Reading the interface of a helical minibinder against a DUF4411 family protein

The starting design was a 65-residue minibinder with two helices, modelled against a DUF4411 family protein from the PVC group. All structures and binding outcomes here came from computation, and none was measured.

Target sequence: MYVFDTNIFRYLDNMYPKRFTSLWQHLDKLVAEKRLWSVKEVFNEIEYVCQSSHVADWAKNNRTIFRKPQSTEEYKIIMEIFKYPQYRDFIRKEHLLKGYPVADPFIIASAKVNNAFVVTQEKLVKNGARIPNACLVLETQCINMEQFLEREKLEF

Starting design: PILLTEAEQDALDDRKQAIIDFWKANPDFDGKGGDPELDREDDRLFAEFEAVYERAYRAALRRLA

A model of the two together, with the target as the first chain:
């Protein structure tokens, strides 16, 4: 099971469906099997960063996979990430640049509760506050796009 | 996982949004004691988020009992 970060959808924006038919068919299969999803905050970010693209269209057609938190455990994890000192500083800076809530706490909470992989292009940086850093602290599985493709046996 | 009602989710989302709006309104706030008034407001908003969480959690536990 996989939870996609916004930068995975930006990666996919370069993968036109006509050229990467097997990739998009496999993503649709994972969605149908409830093995691939994301969060509401990522949907909002896609509208900002991928406006008028095949990814934006795909996201609209798959709106229901962009989940809202529903459980006490998800909200507890979100609250704890917001209180994490290094991550709080990062959230404030990102919010100024984007004008939206950052999706990171919601992605991590959804993945942790469901024992799923977070899929992100962000890199683990010493003393950083990005998704891989938070996943390490919360013992949440975190992989990049190449590792996702390898696990799903997708080749291009 | 212990499920929350839609109303409980909305209350938590509202408290989360209040924290984000506070940070947006105060971009120079760093939470490190530079402005005691802003530190107090940040603390109040987090305490309020925790209070709403605890009420929702307790209500959800009663529904399971």
């Amino acid at each position: 099971m996989y939870v996609f970060d916004t930068n995975i959808f930006r990666y996919l924006d370069n993968m036109y469906p006509k050229r990467f038919t097997s990739l998009w068919q496999h993503l649709d299969k994972l969605v149908a099997e409830k093995r691939l999803w994301s969060v509401k905050e990522v949907f909002n970010e896609i509208e900002y960063v991928c406006q008028s693209s095949h990814v934006a269209d795909w996201a609209k057609n798959n709106r229901t996979i962009f989940r809202k938190p529903q459980s006490t455990e998800e909200y507890k994890i979100i609250m704890e990430i917001f209180k994490y000192p290094q991550y709080r500083d990062f959230i404030r800076k990102e919010h100024l640049l984007k004008g939206y809530p950052v999706a990171d706490p919601f992605i991590i909470a959804s993945a942790k509760v469901n024992n799923a992989f977070v899929v992100t292009q962000e890199k683990l940086v010493k003393n950083g506050a990005r998704i891989p850093n938070a996943c390490l602290v919360l013992e949440t599985q975190c992989i990049n796009m190449e590792q996702f493709l390898e696990r799903e046996k997708l080749e291009f | 996982p212990i499920l929350l009602t839609e109303a409980e989710q909305d209350a938590l989302d509202d408290r989360k949004q209040a924290i984000i709006d506070f940070w947006k309104a105060n971009p120079d706030f760093d939470g490190k004691g530079g402005d005691p008034e802003l530190d107090r407001e940040d603390d109040r908003l987090f305490a309020e988020f925790e209070a709403v969480y605890e009420r929702a959690y307790r209500a959800a536990l009663r529904r399971l009992a």

The binder's N-terminal loop lay along target Q70 to T72, held by backbone hydrogen bonds from I2 and L4. On the first helix, L12 rested on target Y75, D10 and D13 paired with target K68, K16 paired with target E41, and W23 reached target F82, I91 and R92. The second helix set F46, F49 and Y53 along the target helix running from T72 to K83. A script chose the mutations, and each design was compared with the template, the best design up to that point.

With F49A/E50K, predicted affinity fell sharply. Both original residues had touched target M79, and E50 had formed a salt bridge with target K83. Alanine removes most of a packing surface and lysine reverses a charge, so either could have hurt, but the design had no reliable pose to examine.

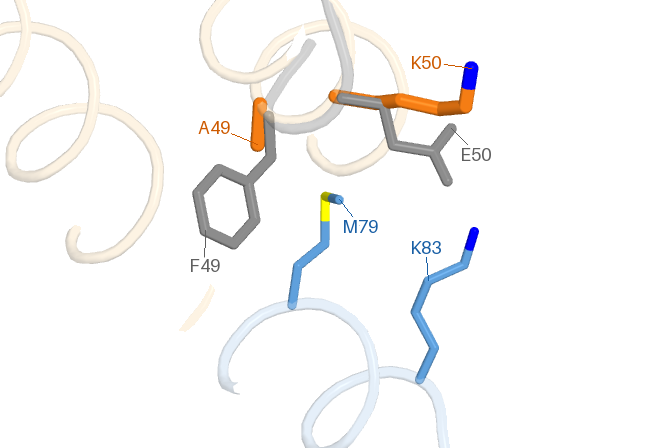
Binder F49A/E50K is overlaid on the template's pose near target M79 and K83, with old side chains gray, new ones orange and target residues blue. Here and below, any dashes link polar atoms that lie close in one sampled model; some don't hold up in repeat predictions, and the text doesn't count them.

F49Y/A60G was expected to be a much weaker binder, and its placement was uncertain. Tyrosine added a polar hydroxyl to the ring that had lain against target M79. A60 had only grazed target T72, but glycine tends to destabilize helices, which offered a second possible cause.

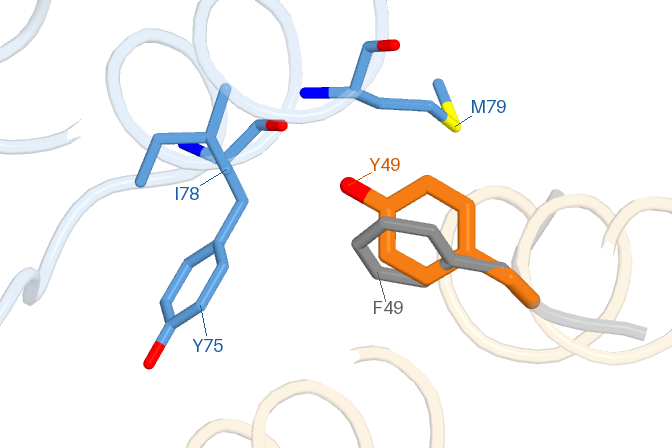
Binder F49Y is overlaid on the template's pose beside target Y75, I78 and M79.

L4F/F29E lowered predicted affinity and yielded no trustworthy pose. L4 had nestled against target S71, T72 and Y75, where a rigid ring may have fitted poorly. Glutamate at 29 also gave up the aromatic surface that had met target R92.

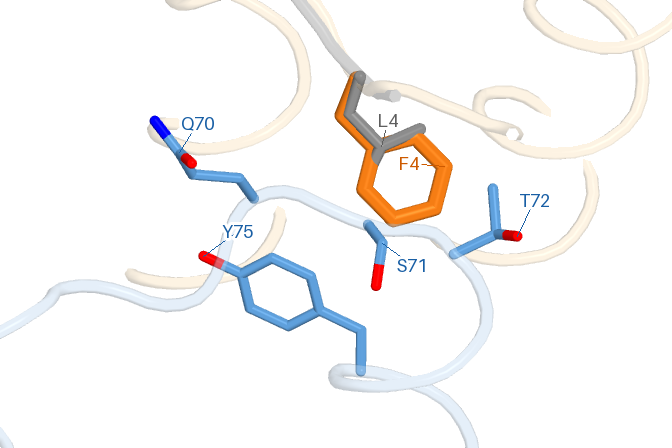
Binder L4F is overlaid on the template's pose among target Q70, S71, T72 and Y75.

For K24R/Y57E, predicted affinity rose, and this design became the template. K24 had simply leaned on target H95, whereas R24 hydrogen-bonded to it, as arginine's long reach and multiple donors allow. E57 touched target T72 just as tyrosine had. The new bond was a plausible source of the gain, though the mutations were not separated.

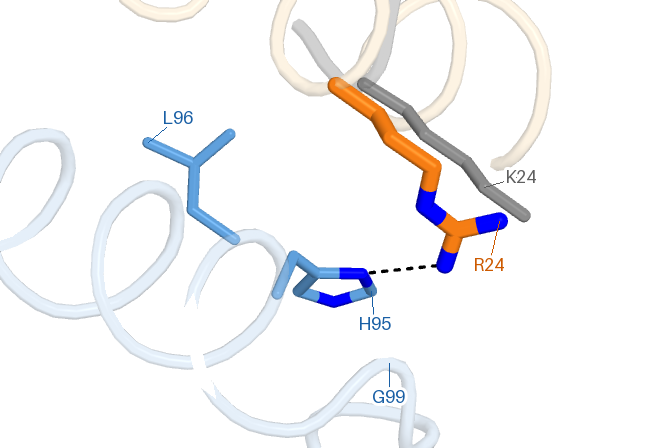
Binder K24R is shown with target H95, L96 and G99.

A18R/E50R was expected to be a much stronger binder and was carried forward. The contacts did not explain this well. Position 18 had no consistent target contact before or after, and R50 only brushed target M79, giving up the salt bridge to target K83. Elsewhere, binder I20 gained packing on target F82, but D13 lost a hydrogen bond to target Y75, and like charges drew close near target K40 and E41.

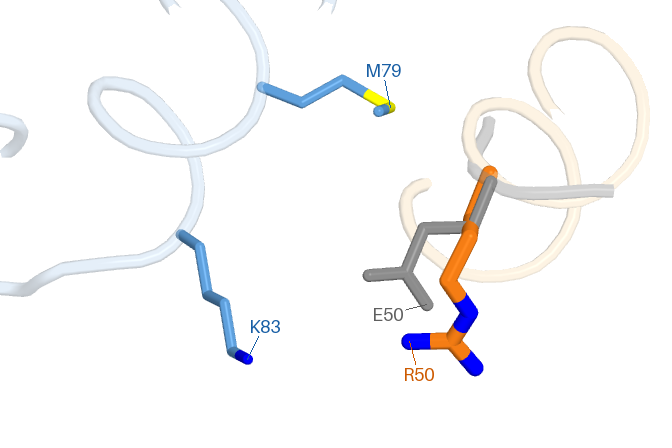
Binder E50R is shown with target M79 and K83.

K32L/F49M brought a steep fall in predicted affinity, with no dependable pose. K32 had scarcely reached target D89, while F49 now lay against both Y75 and M79 of the target. Methionine is hydrophobic but flexible, and may have been a poor substitute for a flat ring.

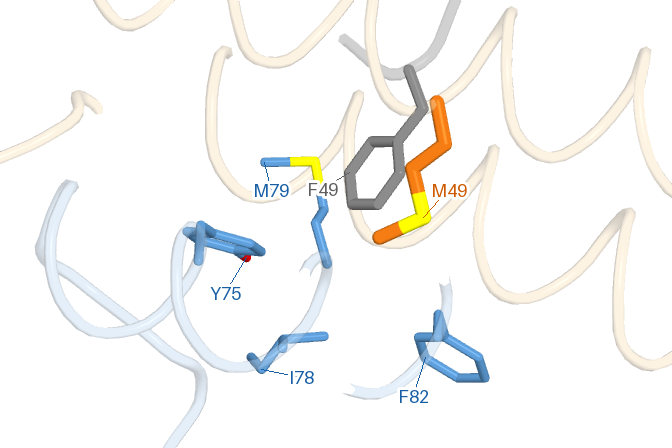
Binder F49M is shown with target Y75, I78, M79 and F82.

I2N/R50L was likewise expected to bind far more weakly, and could not be placed with confidence. R50 had made little contact, but I2 had both packed and hydrogen-bonded against target T72. Asparagine retains the backbone groups, yet losing the branched hydrophobic side chain may have loosened that pairing.

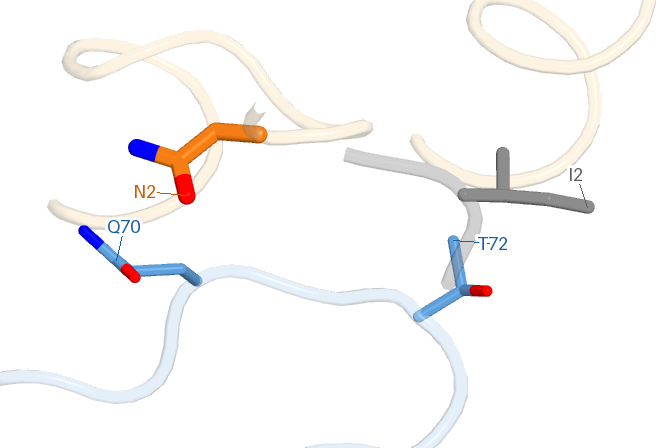
Binder I2N is overlaid on the template's pose near target Q70 and T72.

With I19V/D42W, predicted affinity rose, making this the new template. V19 kept isoleucine's contact with target F82. Position 42 exchanged a salt bridge to target R88 for tryptophan packing on that same phenylalanine, which suggested that covering the ring was worth more than the charge pair. Binder P1 also gained contact with target V113, while W23 lost target R92.

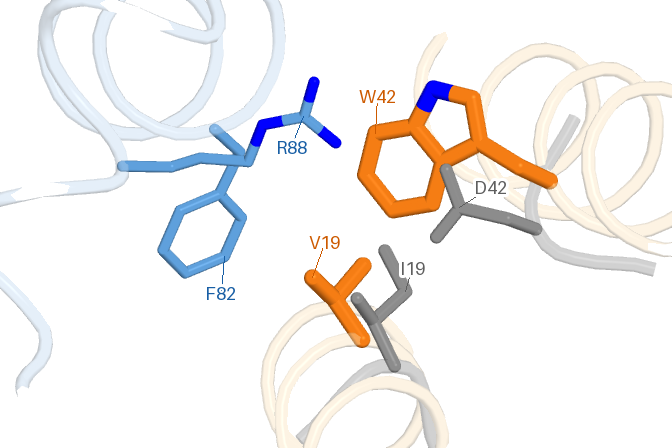
Binder I19V/D42W is shown with target F82 and R88.

R24K/F46Q was expected to be a weaker binder. In the template, R24 lay against target L96 and G99 and hydrogen-bonded to the backbone of target Y100; lysine kept only L96. F46 had packed against target M79 and K83, which the smaller, polar glutamine hardly reached. Both positions therefore lost contact.

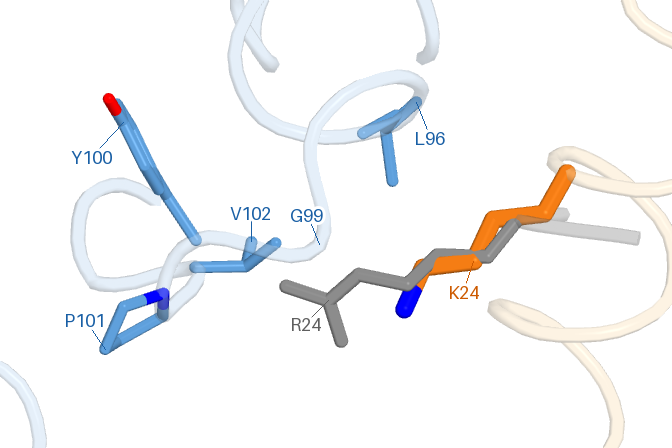
Binder R24K is shown with target L96, G99, Y100, P101 and V102.

For I2N/Q9D, predicted affinity dropped steeply and no clear pose emerged. I2 had engaged target T72 and E73, and Q9 had rested on target K68 and Q70, where aspartate would have less reach. A second large loss involving I2N strengthened the suspicion against it without isolating it.

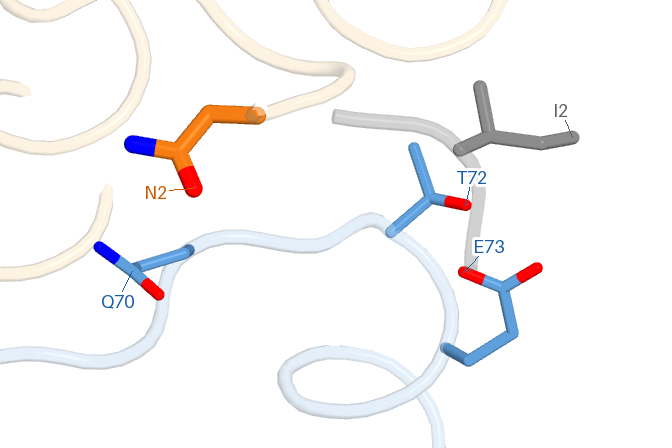
Binder I2N is overlaid on the template's pose near target Q70, T72 and E73.

E6D/Y53R was expected to be a far weaker binder, again without a reliable pose. E6 had been only marginally in touch with target K68. Y53 had done two jobs, hydrogen-bonding to the backbone of target T72 and packing against T72, Y75 and M79. Arginine can donate a hydrogen bond, but probably could not replace the ring.

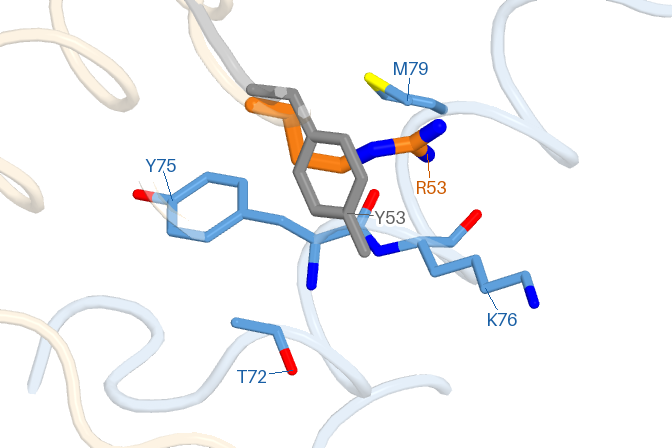
Binder Y53R is overlaid on the template's pose among target T72, Y75, K76 and M79.

L12K/Y53N also sharply reduced predicted affinity and left the pose unresolved. Both original side chains had covered target Y75. A charge at 12 and a short amide at 53 would be expected to strip much of the hydrophobic cover from that tyrosine.

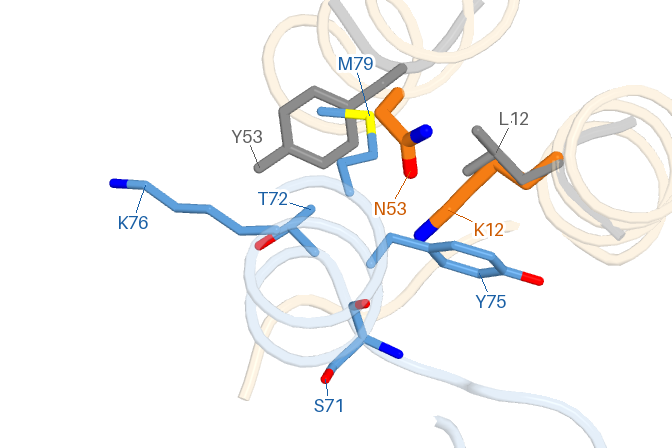
Binder L12K/Y53N is overlaid on the template's pose beside target S71, T72, Y75, K76 and M79.

L3K/R24K left predicted affinity about the same, and the template was kept. Either residue at 3 only skimmed target Q70 and S71. K24 again lost the contacts with target G99 and Y100, while binder I20 gained target F106. Lysine at 24 was thus tolerable here, pointing to F46Q as the likelier cause of the earlier R24K/F46Q decline.

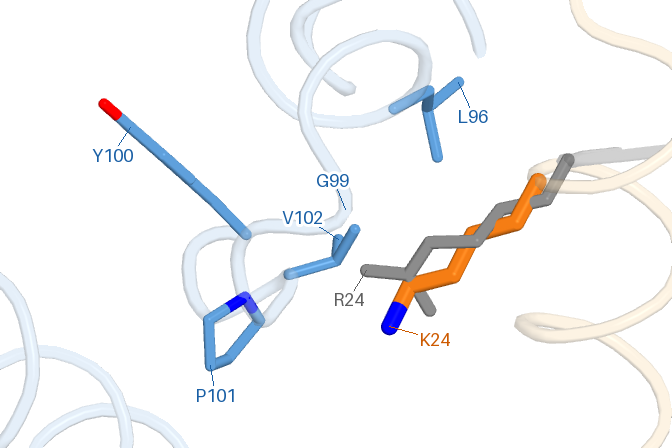
Binder R24K is shown with target L96, G99, Y100, P101 and V102.

W23Y/L38D was expected to be a much weaker binder. W23 had spanned target F82, R88, I91 and L96, but the smaller tyrosine reached only R88 and I91. Neither residue at 38 made lasting target contact, although aspartate could have disturbed the binder's own helix. Binder D13 and D30 also lost hydrogen bonds to the target.

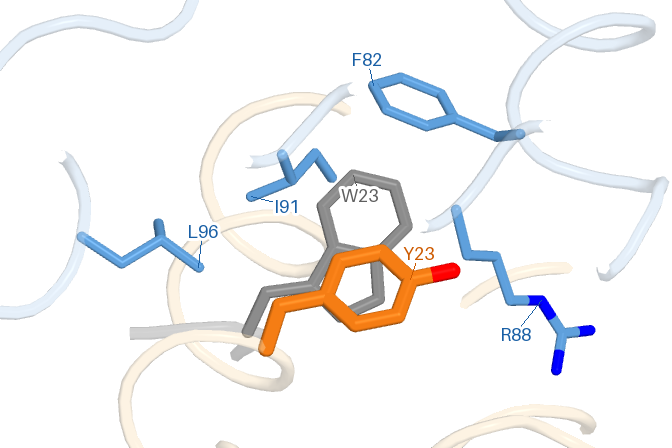
Binder W23Y is shown with target F82, R88, I91 and L96.

With Q9W/K16M, predicted affinity fell a long way. W9 left target K68 and lay against Q70, S71 and Y75. M16 kept target F82 and F106 and added Y75 and I78, but could not form lysine's salt bridge to target E41. Binder I2 also lost its hydrogen bonds to target T72 and E73. The added hydrophobic contact apparently did not repay these losses.

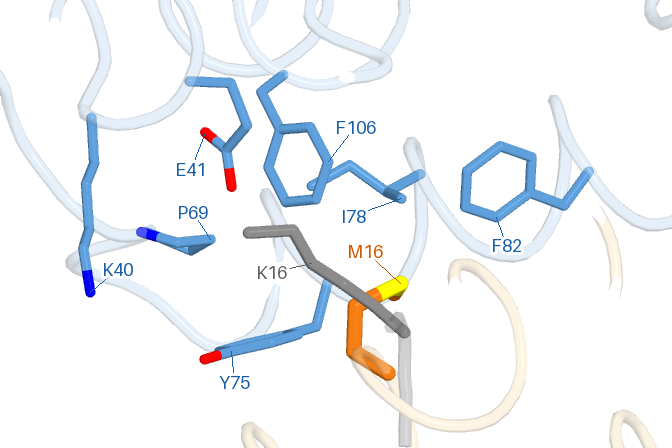
Binder K16M is shown with target K40, E41, P69, Y75, I78, F82 and F106.

L4Y/W23E was expected to bind much more weakly and had no convincing pose. Like phenylalanine earlier, tyrosine at 4 may have crowded the site formed by target Q70 to T72 and Y75. Glutamate at 23 put a charge where tryptophan had met a largely hydrophobic patch, and the nearby target R88 apparently offered no rescue.

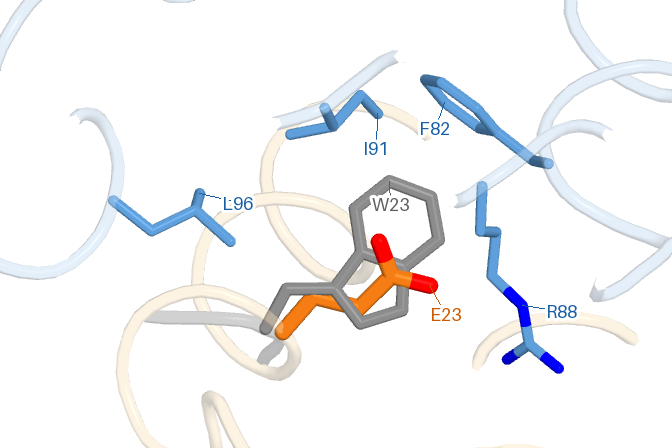
Binder W23E is overlaid on the template's pose among target F82, R88, I91 and L96.

R50E/V52L raised predicted affinity and became the template. E50 only grazed target M79 and K83, without recovering its original salt bridge, and position 52 had no regular target contact either way. Binder L3 gained packing on target Q70, and K16 on target P69. Leucine's greater helix propensity might have helped, but the contacts left the cause unclear.

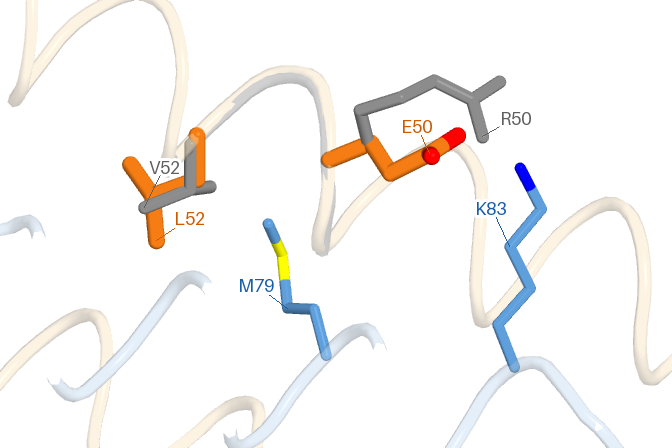
Binder R50E/V52L is shown with target M79 and K83.

K16M/F49I was expected to be a weaker binder. M16 packed against target I78, M79 and F82, but gave up P69, F106 and the E41 salt bridge. Removing a like-charge approach to target K40 did not make up the difference. F49 had spanned target Y75, M79 and F82, whereas isoleucine reached only M79.

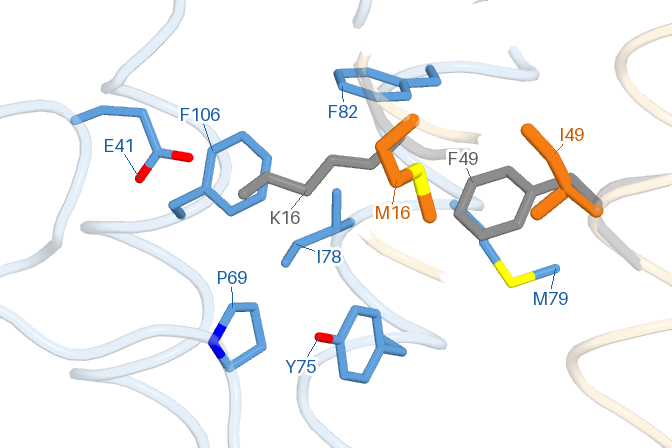
Binder K16M/F49I is shown with target E41, P69, Y75, I78, M79, F82 and F106.

For R24A/E57S, predicted affinity fell sharply and the pose became uncertain. R24 had hydrogen-bonded to the backbone of target L96 and Y100 and lain against L96 and G99. Alanine lacks even the reach that had let lysine keep L96. Serine may also have shortened position 57 too much to touch target T72.

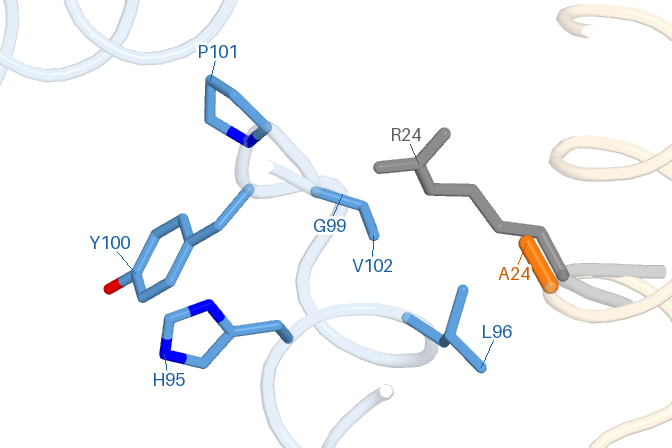
Binder R24A is overlaid on the template's pose near target H95, L96, G99, Y100, P101 and V102.

The best design overall was the one produced by R50E/V52L, which differed from the start by A18R/I19V/K24R/D42W/V52L/Y57E. It had a confidently modelled interface and was expected to be a much stronger binder than the starting design.

Final design: PILLTEAEQDALDDRKQRVIDFWRANPDFDGKGGDPELDREWDRLFAEFEALYERAERAALRRLA

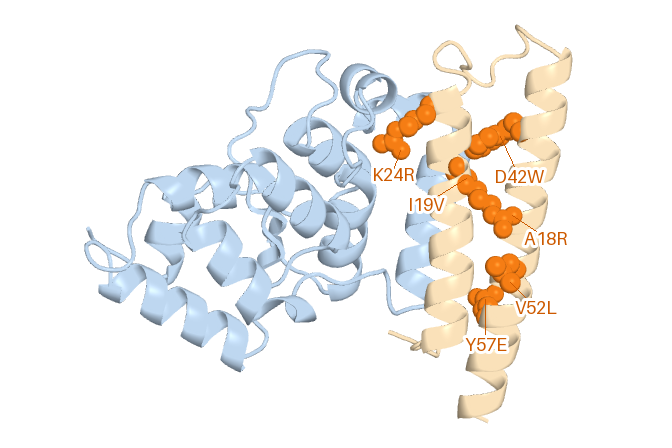
The whole final complex is shown with the target pale blue, the binder pale orange and side chains that differ from the start as orange spheres.

Because mutations came in pairs, the lessons about single positions remained inferences. The predictions chiefly favored broad hydrophobic cover over target Y75, M79 and F82. On the binder, that meant phenylalanine at 46 and 49, tyrosine at 53 with its hydrogen bond to target T72, tryptophan at 23 and 42, and aliphatic residues at 12, 19 and 20. Every design that replaced F49, Y53 or W23 had lower predicted affinity, even when the replacement was another aromatic.

Around that core, the predictions favored I2 and L4 holding the binder's backbone against target Q70 to T72, glutamine at 9, lysine at 16 to pair with target E41, and a long basic residue at 24, with arginine reaching the backbone of target L96 and Y100. Binder position 3 tolerated lysine, and position 50 did not need its salt bridge. The changes to avoid, by these predictions, were smaller or polar residues in the aromatic core, asparagine at 2, bulky rings at 4 and 9, and trading the charge at 16 for extra hydrophobic contact.